# Substitutions in an antibody Fv against a DUF904 domain-containing protein

The target is a DUF904 domain-containing protein from Campylobacterales.

Target sequence: MSETMINNQEKIAKINKKIEELLVQYRLKHDELELSTEEWDIGEIQEDLSNYTKEINKLKREIHNLKSVA

Starting Fv, with heavy chain (HC) and light chain (LC) each numbered sequentially: VH: QVQLQESGPGLVKPSETLSLTCTVSGFPISIPDWHWVRQAPGKGLEWLGVIAVFDGTQYNTPFTSRLTISVDTSKNQFSLKLSSVTAADTAVYYCARGLDLLIEHWGQGTLVTVSS VL: EIVLTQSPDFQSVTPKEKVTITCRASQSVSDRLHWYQQKPDQSPKLLIKHASTLVSGIPSRFSGSGSGTDFTLTINSLEAEDAATYYCQQSYSLPATFGQGTKLEIK

All structures and effects on binding described here are computed, and none is measured.

## HC P28S/G56F/D100E

Compared with the starting design, HC P28S/G56F/D100E is computed to be unfavorable. In the starting design, HC P28 in CDR-H1 rests against target Q46, HC G56 in CDR-H2 has no consistent target contact, and HC D100 in CDR-H3 forms a salt bridge with target R27. The variant cannot be placed reliably on the target, so no contacts show which substitution is responsible.

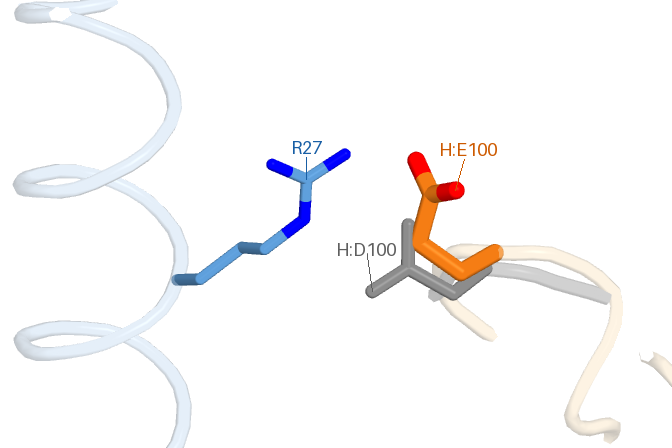
HC D100E beside target R27, with the variant overlaid on the earlier pose, the old side chain in gray, the new one in orange and the target in blue. Dashes in these pictures mark polar contacts in a single prediction; the discussion ignores those that don't recur across predictions.

## HC P28K

HC P28K is computed to be about neutral, and the starting design remains the running best. The proline's contact with target Q46 gives way to a salt bridge between the lysine and target E47, while HC G26 gains a backbone hydrogen bond to target Q46. The new charge pair may do little more than offset the lost packing and the cost of shedding water.

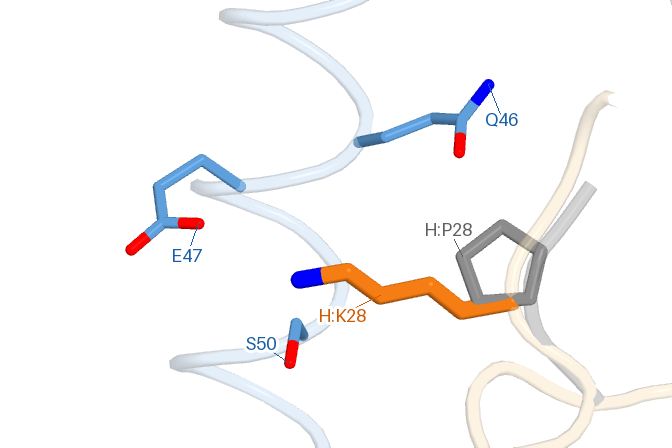
HC P28K with target Q46, E47 and S50.

## HC P28A/A52V/L99F

The combination HC P28A/A52V/L99F is computed to be unfavorable. In the running best, HC L99 in CDR-H3 lies against target Y26, R27 and H30, HC P28 meets target Q46, and HC A52 in CDR-H2 makes no lasting contact. The variant's binding mode is uncertain. Phenylalanine may be too bulky for the leucine's space, but either of the other substitutions could also be responsible.

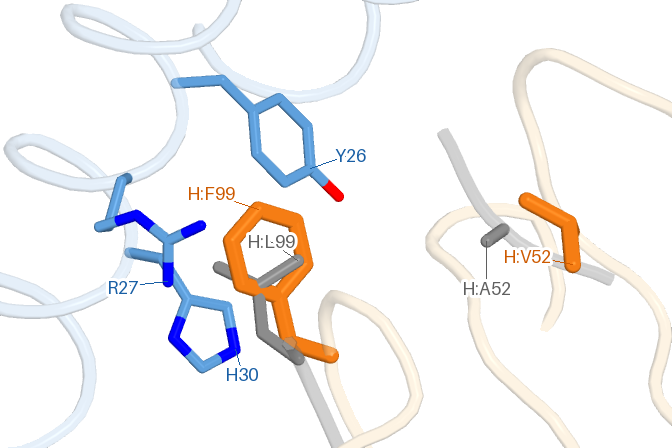
HC L99F and A52V with target Y26, R27 and H30.

## HC F54Q

On its own, HC F54Q is computed to be unfavorable. The CDR-H2 phenylalanine sits against target L23, and with glutamine there the model finds no dependable complex. A flexible, polar amide is probably a poor replacement for a ring that covers a hydrophobic side chain on the target helix.

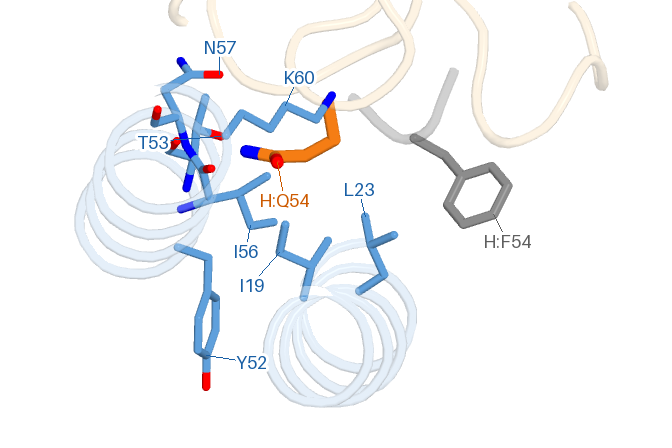
HC F54Q overlaid on the earlier pose, among target residues including L23, T53, I56 and K60.

## HC P28K/V53P/D100E

HC P28K/V53P/D100E is computed to be strongly favorable and becomes the running best. HC K28 keeps the proline's contact with target Q46 and adds a backbone hydrogen bond to it. In CDR-H2, the contact of HC V53 with target Y26 is replaced by a backbone hydrogen bond between HC P53 and target N57. HC E100 retains the salt bridge with target R27 and also lies against that arginine. Elsewhere, HC H105 meets target E34, and LC R32 comes near the like-charged target R27.

Proline may hold CDR-H2 in a useful shape, and glutamate's extra methylene offers more reach and surface. However, HC P28K is neutral alone, D100E also appears in an unfavorable variant, and V53P is not isolated, so the gain belongs to the set.

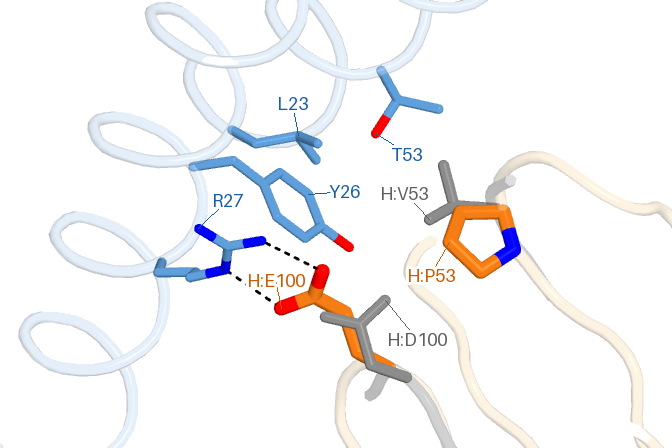
HC V53P and D100E with target L23, Y26, R27 and T53, the old binder overlaid on the new pose.

## HC P32A/R97L/E100D

Against the new running best, HC P32A/R97L/E100D is computed to be strongly unfavorable. Beforehand, HC P32 in CDR-H1 grazes target Y26, HC R97 in CDR-H3 hydrogen-bonds to target H30, and HC E100 pairs with target R27. No reliable pose emerges afterward. Leucine cannot supply the arginine's hydrogen bond and aspartate has less reach than glutamate, but their effects cannot be separated from the loss of the proline.

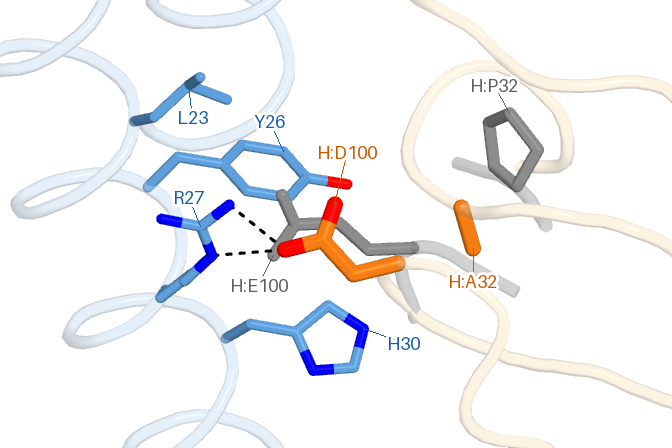
HC E100D and P32A with target L23, Y26, R27 and H30.

## HC F54Q on the P28K/V53P/D100E background

In this background, HC F54Q is computed to be strongly unfavorable. The phenylalanine now contacts target L23, Y26, T53, I56 and K60, spanning two helical stretches, and the glutamine variant again lacks a well-defined pose. The larger penalty is consistent with the ring covering more of the target than it does in the starting design.

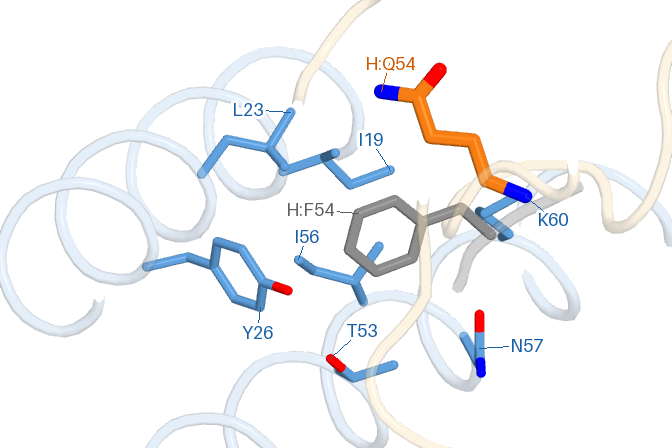
HC F54Q with target I19, L23, Y26, T53, I56, N57 and K60.

## HC F27Y/G98Y/H105N

The effect of HC F27Y/G98Y/H105N is computed to be strongly unfavorable. In the running best, HC F27 in CDR-H1 leans on target L33 and E34. In CDR-H3, HC G98 brushes target H30, and HC H105 touches and hydrogen-bonds to target E34. The variant has no trustworthy placement. A tyrosine in place of glycine could crowd the loop, although the added hydroxyl at HC 27 or the smaller side chain at HC 105 may also matter.

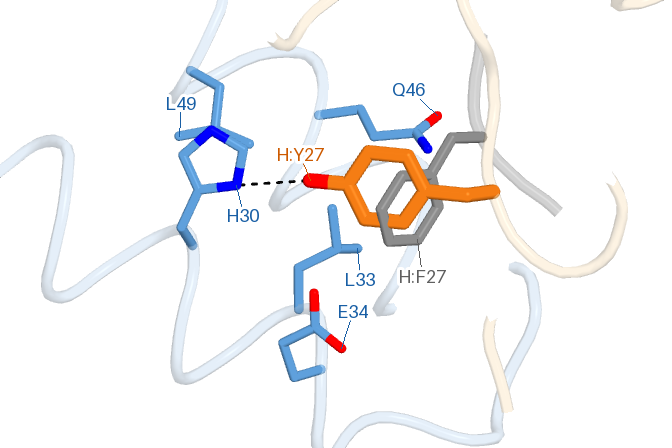
HC F27Y with target H30, L33, E34, Q46 and L49.

## HC G26R/F54L/E104D

HC G26R/F54L/E104D is computed to be unfavorable. HC L54 still reaches target Y26, T53 and I56 and has a backbone hydrogen bond to K60, but it lacks the ring's packing against L23 and K60. HC R26 in CDR-H1 only skims target I42 and Q46, as the glycine does, along with E39. HC D104 in CDR-H3 stays near the like-charged target E34.

Elsewhere, HC P53 gains contact with target T53, and HC R97 trades its hydrogen bond to target H30 for a salt bridge with E34. Leucine appears to fill only part of the phenylalanine's site, though this variant does not isolate its cost.

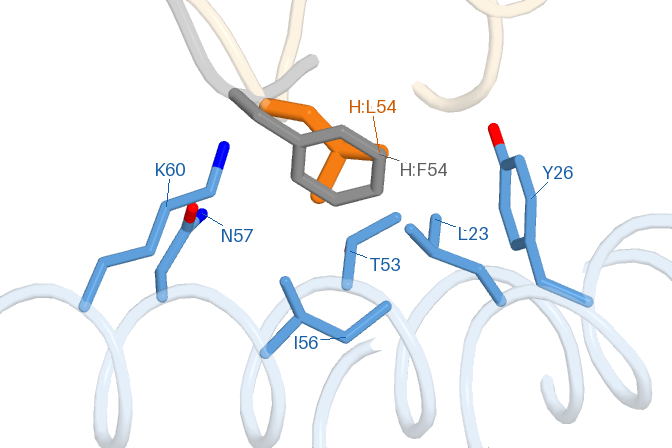
HC F54L with target L23, Y26, T53, I56, N57 and K60.

## HC G26E/I31L/P53A

Taken together, HC G26E/I31L/P53A is computed to be about neutral and is not carried forward. HC E26 makes only glancing contact with target Q46. HC L31 in CDR-H1 keeps the isoleucine's contacts with target Q46 and L49 and adds S50. HC A53 preserves the backbone hydrogen bond to target N57, so that bond does not require proline. HC F27 gains contact with target Q46, and HC E104 replaces HC R97 as a hydrogen-bond partner of target H30. Small gains and losses may cancel.

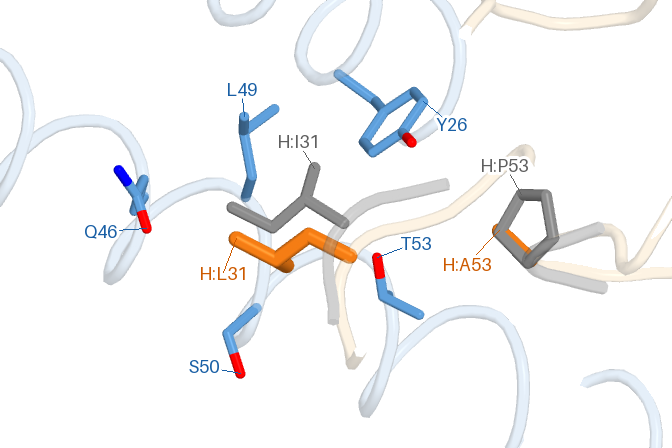
HC I31L and P53A with target Y26, Q46, L49, S50 and T53.

## HC I31L

By itself, HC I31L is computed to be unfavorable. Leucine again adds target S50 to the contacts with Q46 and L49, and HC R97 again loses its hydrogen bond to target H30, this time with no new bond from HC E104. That difference may contribute, or the β-branched isoleucine may simply fit better. The other substitutions in the previous variant apparently offset this cost.

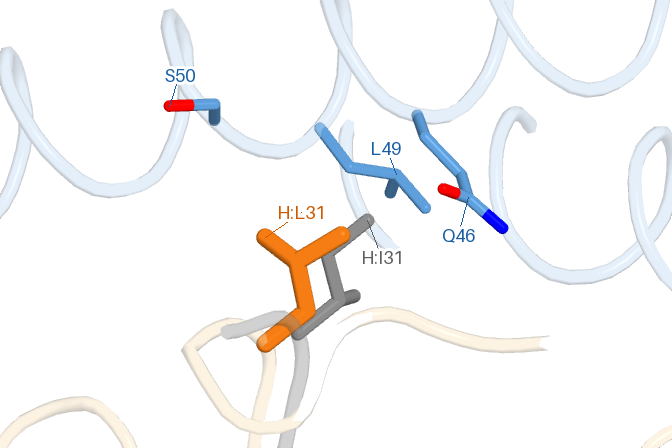
HC I31L with target Q46, L49 and S50.

## HC F54T

The substitution HC F54T is computed to be strongly unfavorable. It removes the ring that lies across target L23, Y26, T53, I56 and K60, and leaves the Fv without a convincing position on the target. Threonine is probably too short and too polar to cover this patch.

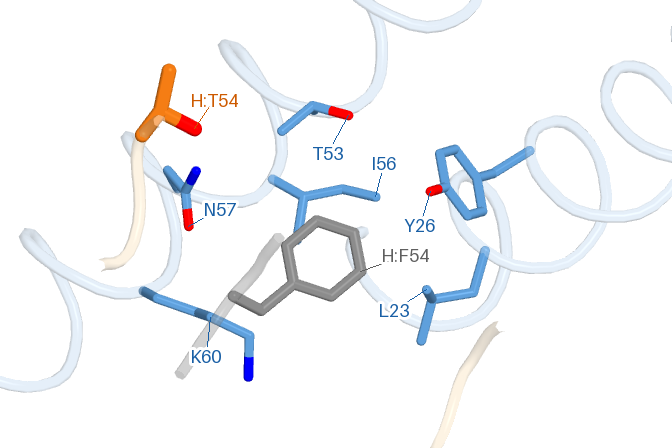
HC F54T overlaid on the earlier pose, with target L23, Y26, T53, I56, N57 and K60.

## HC I31S/F54I/L99Q

HC I31S/F54I/L99Q is computed to be strongly unfavorable. It alters a hydrophobic contact in each heavy-chain loop: HC I31 with target Q46 and L49, HC F54 with the patch around target L23 and I56, and HC L99 with target Y26 and H30. The resulting complex is too uncertain to read. Lost nonpolar surface is a plausible cause, with each position's share unknown.

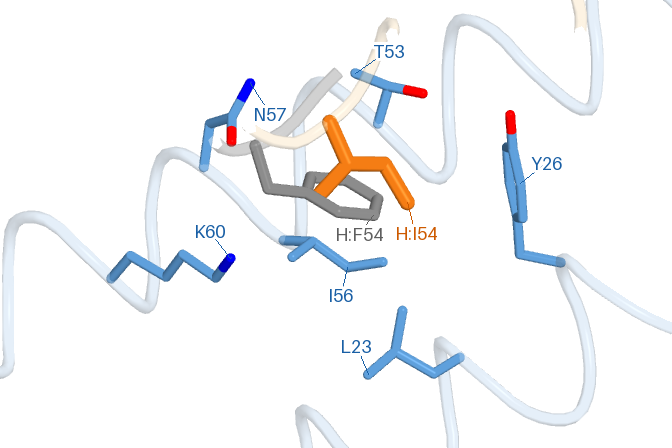
HC F54I with target L23, Y26, T53, I56, N57 and K60.

## HC P32L

The single substitution HC P32L is computed to be favorable and joins the running best. Where proline only grazes target Y26, leucine extends to target L33. HC F27 gains contact with target Q46, HC I31 forms a backbone hydrogen bond to target Y26, and HC D55 forms a salt bridge with target K60. LC R32 is no longer close to target R27.

A longer nonpolar side chain and a freer backbone may let the loops settle more closely on the helices. HC R97 loses its hydrogen bond to target H30 here too, so that bond is not needed for a predicted gain.

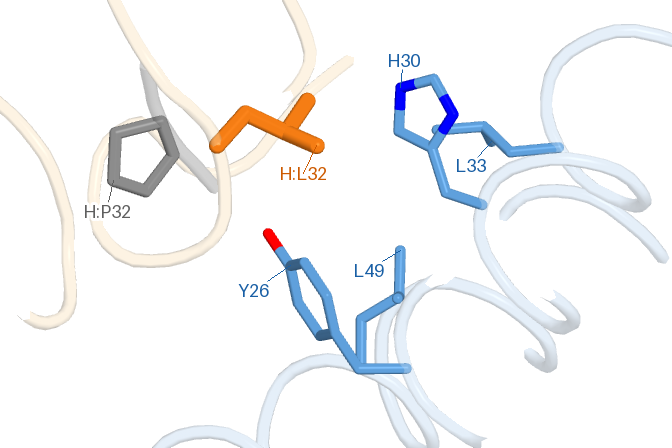
HC P32L with target Y26, H30, L33 and L49.

## HC K28N/A52S

Adding HC K28N/A52S is computed to be favorable, and both substitutions are carried forward. HC N28 keeps the lysine's backbone hydrogen bond to target Q46, and HC S52, like the alanine, has no consistent target contact. The contacts at these sites therefore do not explain the gain.

Nearby, HC L32 shifts from target L33 to Y26 and H30 and takes over from HC I31 in forming a backbone hydrogen bond to target Y26. HC R97 loses a salt bridge with target E34. An indirect effect on loop shape is possible, from either substitution or both.

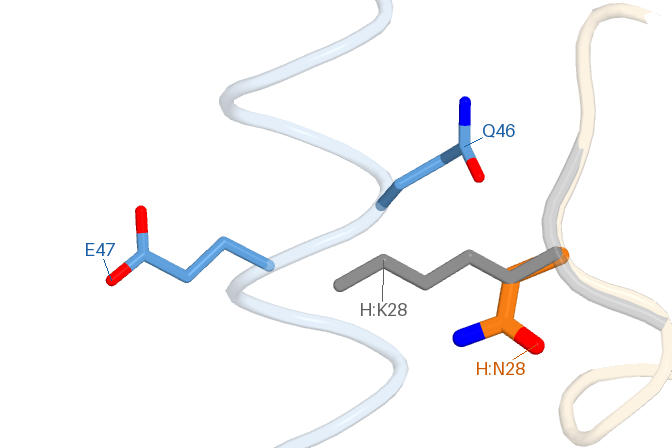
HC K28N with target Q46 and E47.

## HC F54A

On the updated running best, HC F54A is computed to be strongly unfavorable. The phenylalanine's packing against target L23, Y26, T53, I56, N57 and K60 disappears, leaving alanine with a backbone hydrogen bond to K60. A new contact between LC V55 and target E34 does not compensate. Because this single substitution still yields a readable complex, it points quite directly to the value of the surface buried by the ring.

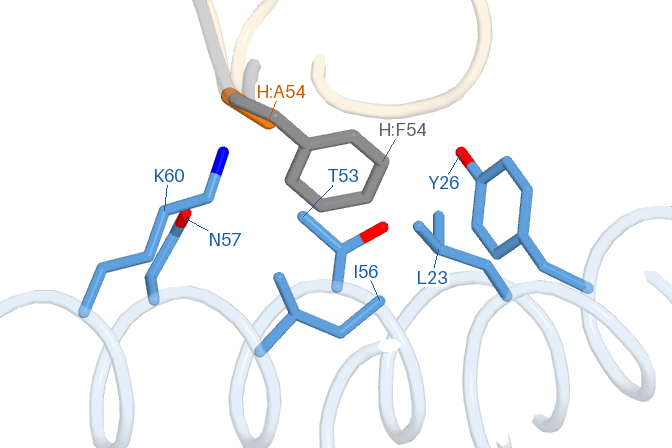
HC F54A with target L23, Y26, T53, I56, N57 and K60.

## HC F27V/L32V/F54E

HC F27V/L32V/F54E is computed to be strongly unfavorable. The valines shorten HC F27, which contacts target L33 and Q46, and HC L32, which contacts target Y26 and H30. No clear binding mode remains. Glutamate at HC 54 would bring a charge to a largely nonpolar patch, and any attraction to target K60 is evidently insufficient to rescue the combination.

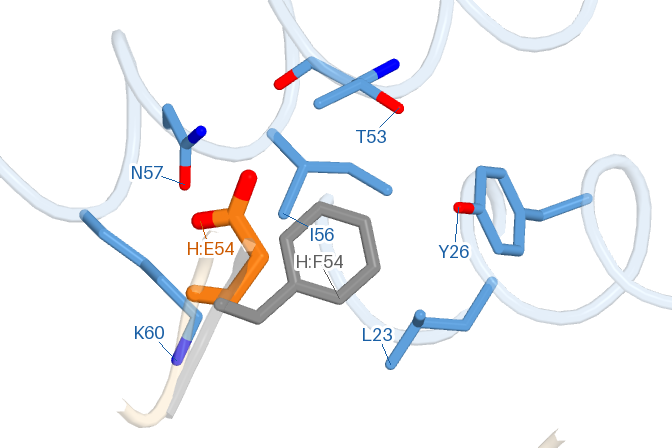
HC F54E overlaid on the earlier pose, with target L23, Y26, T53, I56, N57 and K60.

## HC S30Y/R97N

The pair HC S30Y/R97N is computed to be strongly unfavorable. In the running best, HC S30 in CDR-H1 lightly touches target T53, and HC R97 is just within reach of target L33. The variant cannot be positioned with confidence, and such slight contacts do not explain so large a penalty. Tyrosine may lack room, or the arginine may support the shape of CDR-H3.

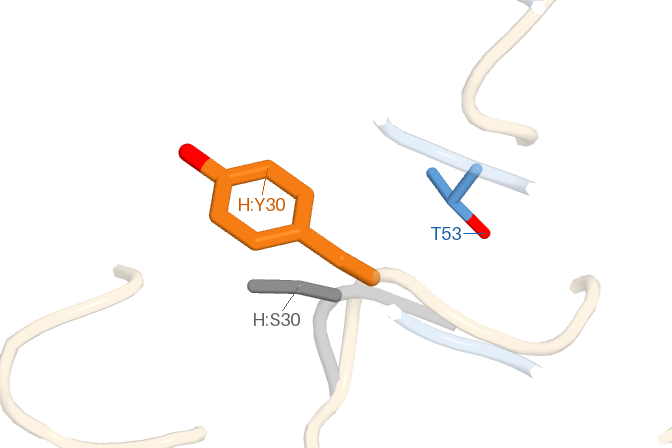
HC S30Y overlaid on the earlier pose, beside target T53.

## The overall best design

The best design carries HC P28N/P32L/A52S/V53P/D100E with an unchanged light chain. Relative to the start, this set is computed to be strongly favorable, and its interface is predicted with confidence.

Final sequence: VH: QVQLQESGPGLVKPSETLSLTCTVSGFNISILDWHWVRQAPGKGLEWLGVISPFDGTQYNTPFTSRLTISVDTSKNQFSLKLSSVTAADTAVYYCARGLELLIEHWGQGTLVTVSS VL: EIVLTQSPDFQSVTPKEKVTITCRASQSVSDRLHWYQQKPDQSPKLLIKHASTLVSGIPSRFSGSGSGTDFTLTINSLEAEDAATYYCQQSYSLPATFGQGTKLEIK

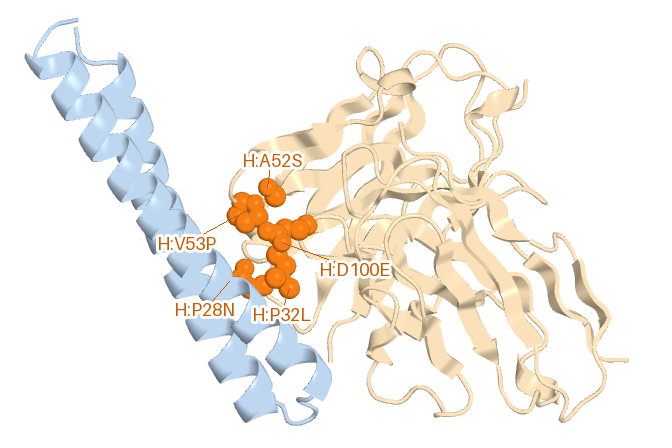
The whole final complex, with the target in pale blue, the binder in pale orange and the side chains that differ from the start as orange spheres.

## What this target wants from a binder

Most clearly, the predictions favor a large hydrophobic ring at HC 54, covering target L23, Y26, T53, I56, N57 and K60. Glutamine, threonine and alanine are each unfavorable alone, and the combinations containing leucine, isoleucine or glutamate are unfavorable too. Phenylalanine is the only aromatic residue examined there.

Further along the helices, the favored design uses nonpolar side chains: HC F27 against target L33 and Q46, HC I31 against target Q46, L49 and S50, and HC L32 and L99 around target Y26 and H30. Single substitutions support isoleucine over leucine at HC 31 and leucine over proline at HC 32.

Complementary polar groups accompany this packing in the model. HC E100 pairs with target R27, HC D55 with target K60, and LC K49 with target D31 and E34, while HC E104 hydrogen-bonds to target H30. Backbone hydrogen bonds link HC N28 to target Q46, HC P53 to target N57, and LC S56 to target E34. The bonds at HC 28 and 53 form with more than one side chain, which suggests some latitude there.

The predictions argue against small or polar residues at HC 54. With less certainty, because the evidence comes from combinations, they also disfavor polar residues at HC 31 and 99, bulky ones at HC 30 and 98, and replacement of HC R97. An added contact or salt bridge is not enough by itself to improve predicted binding.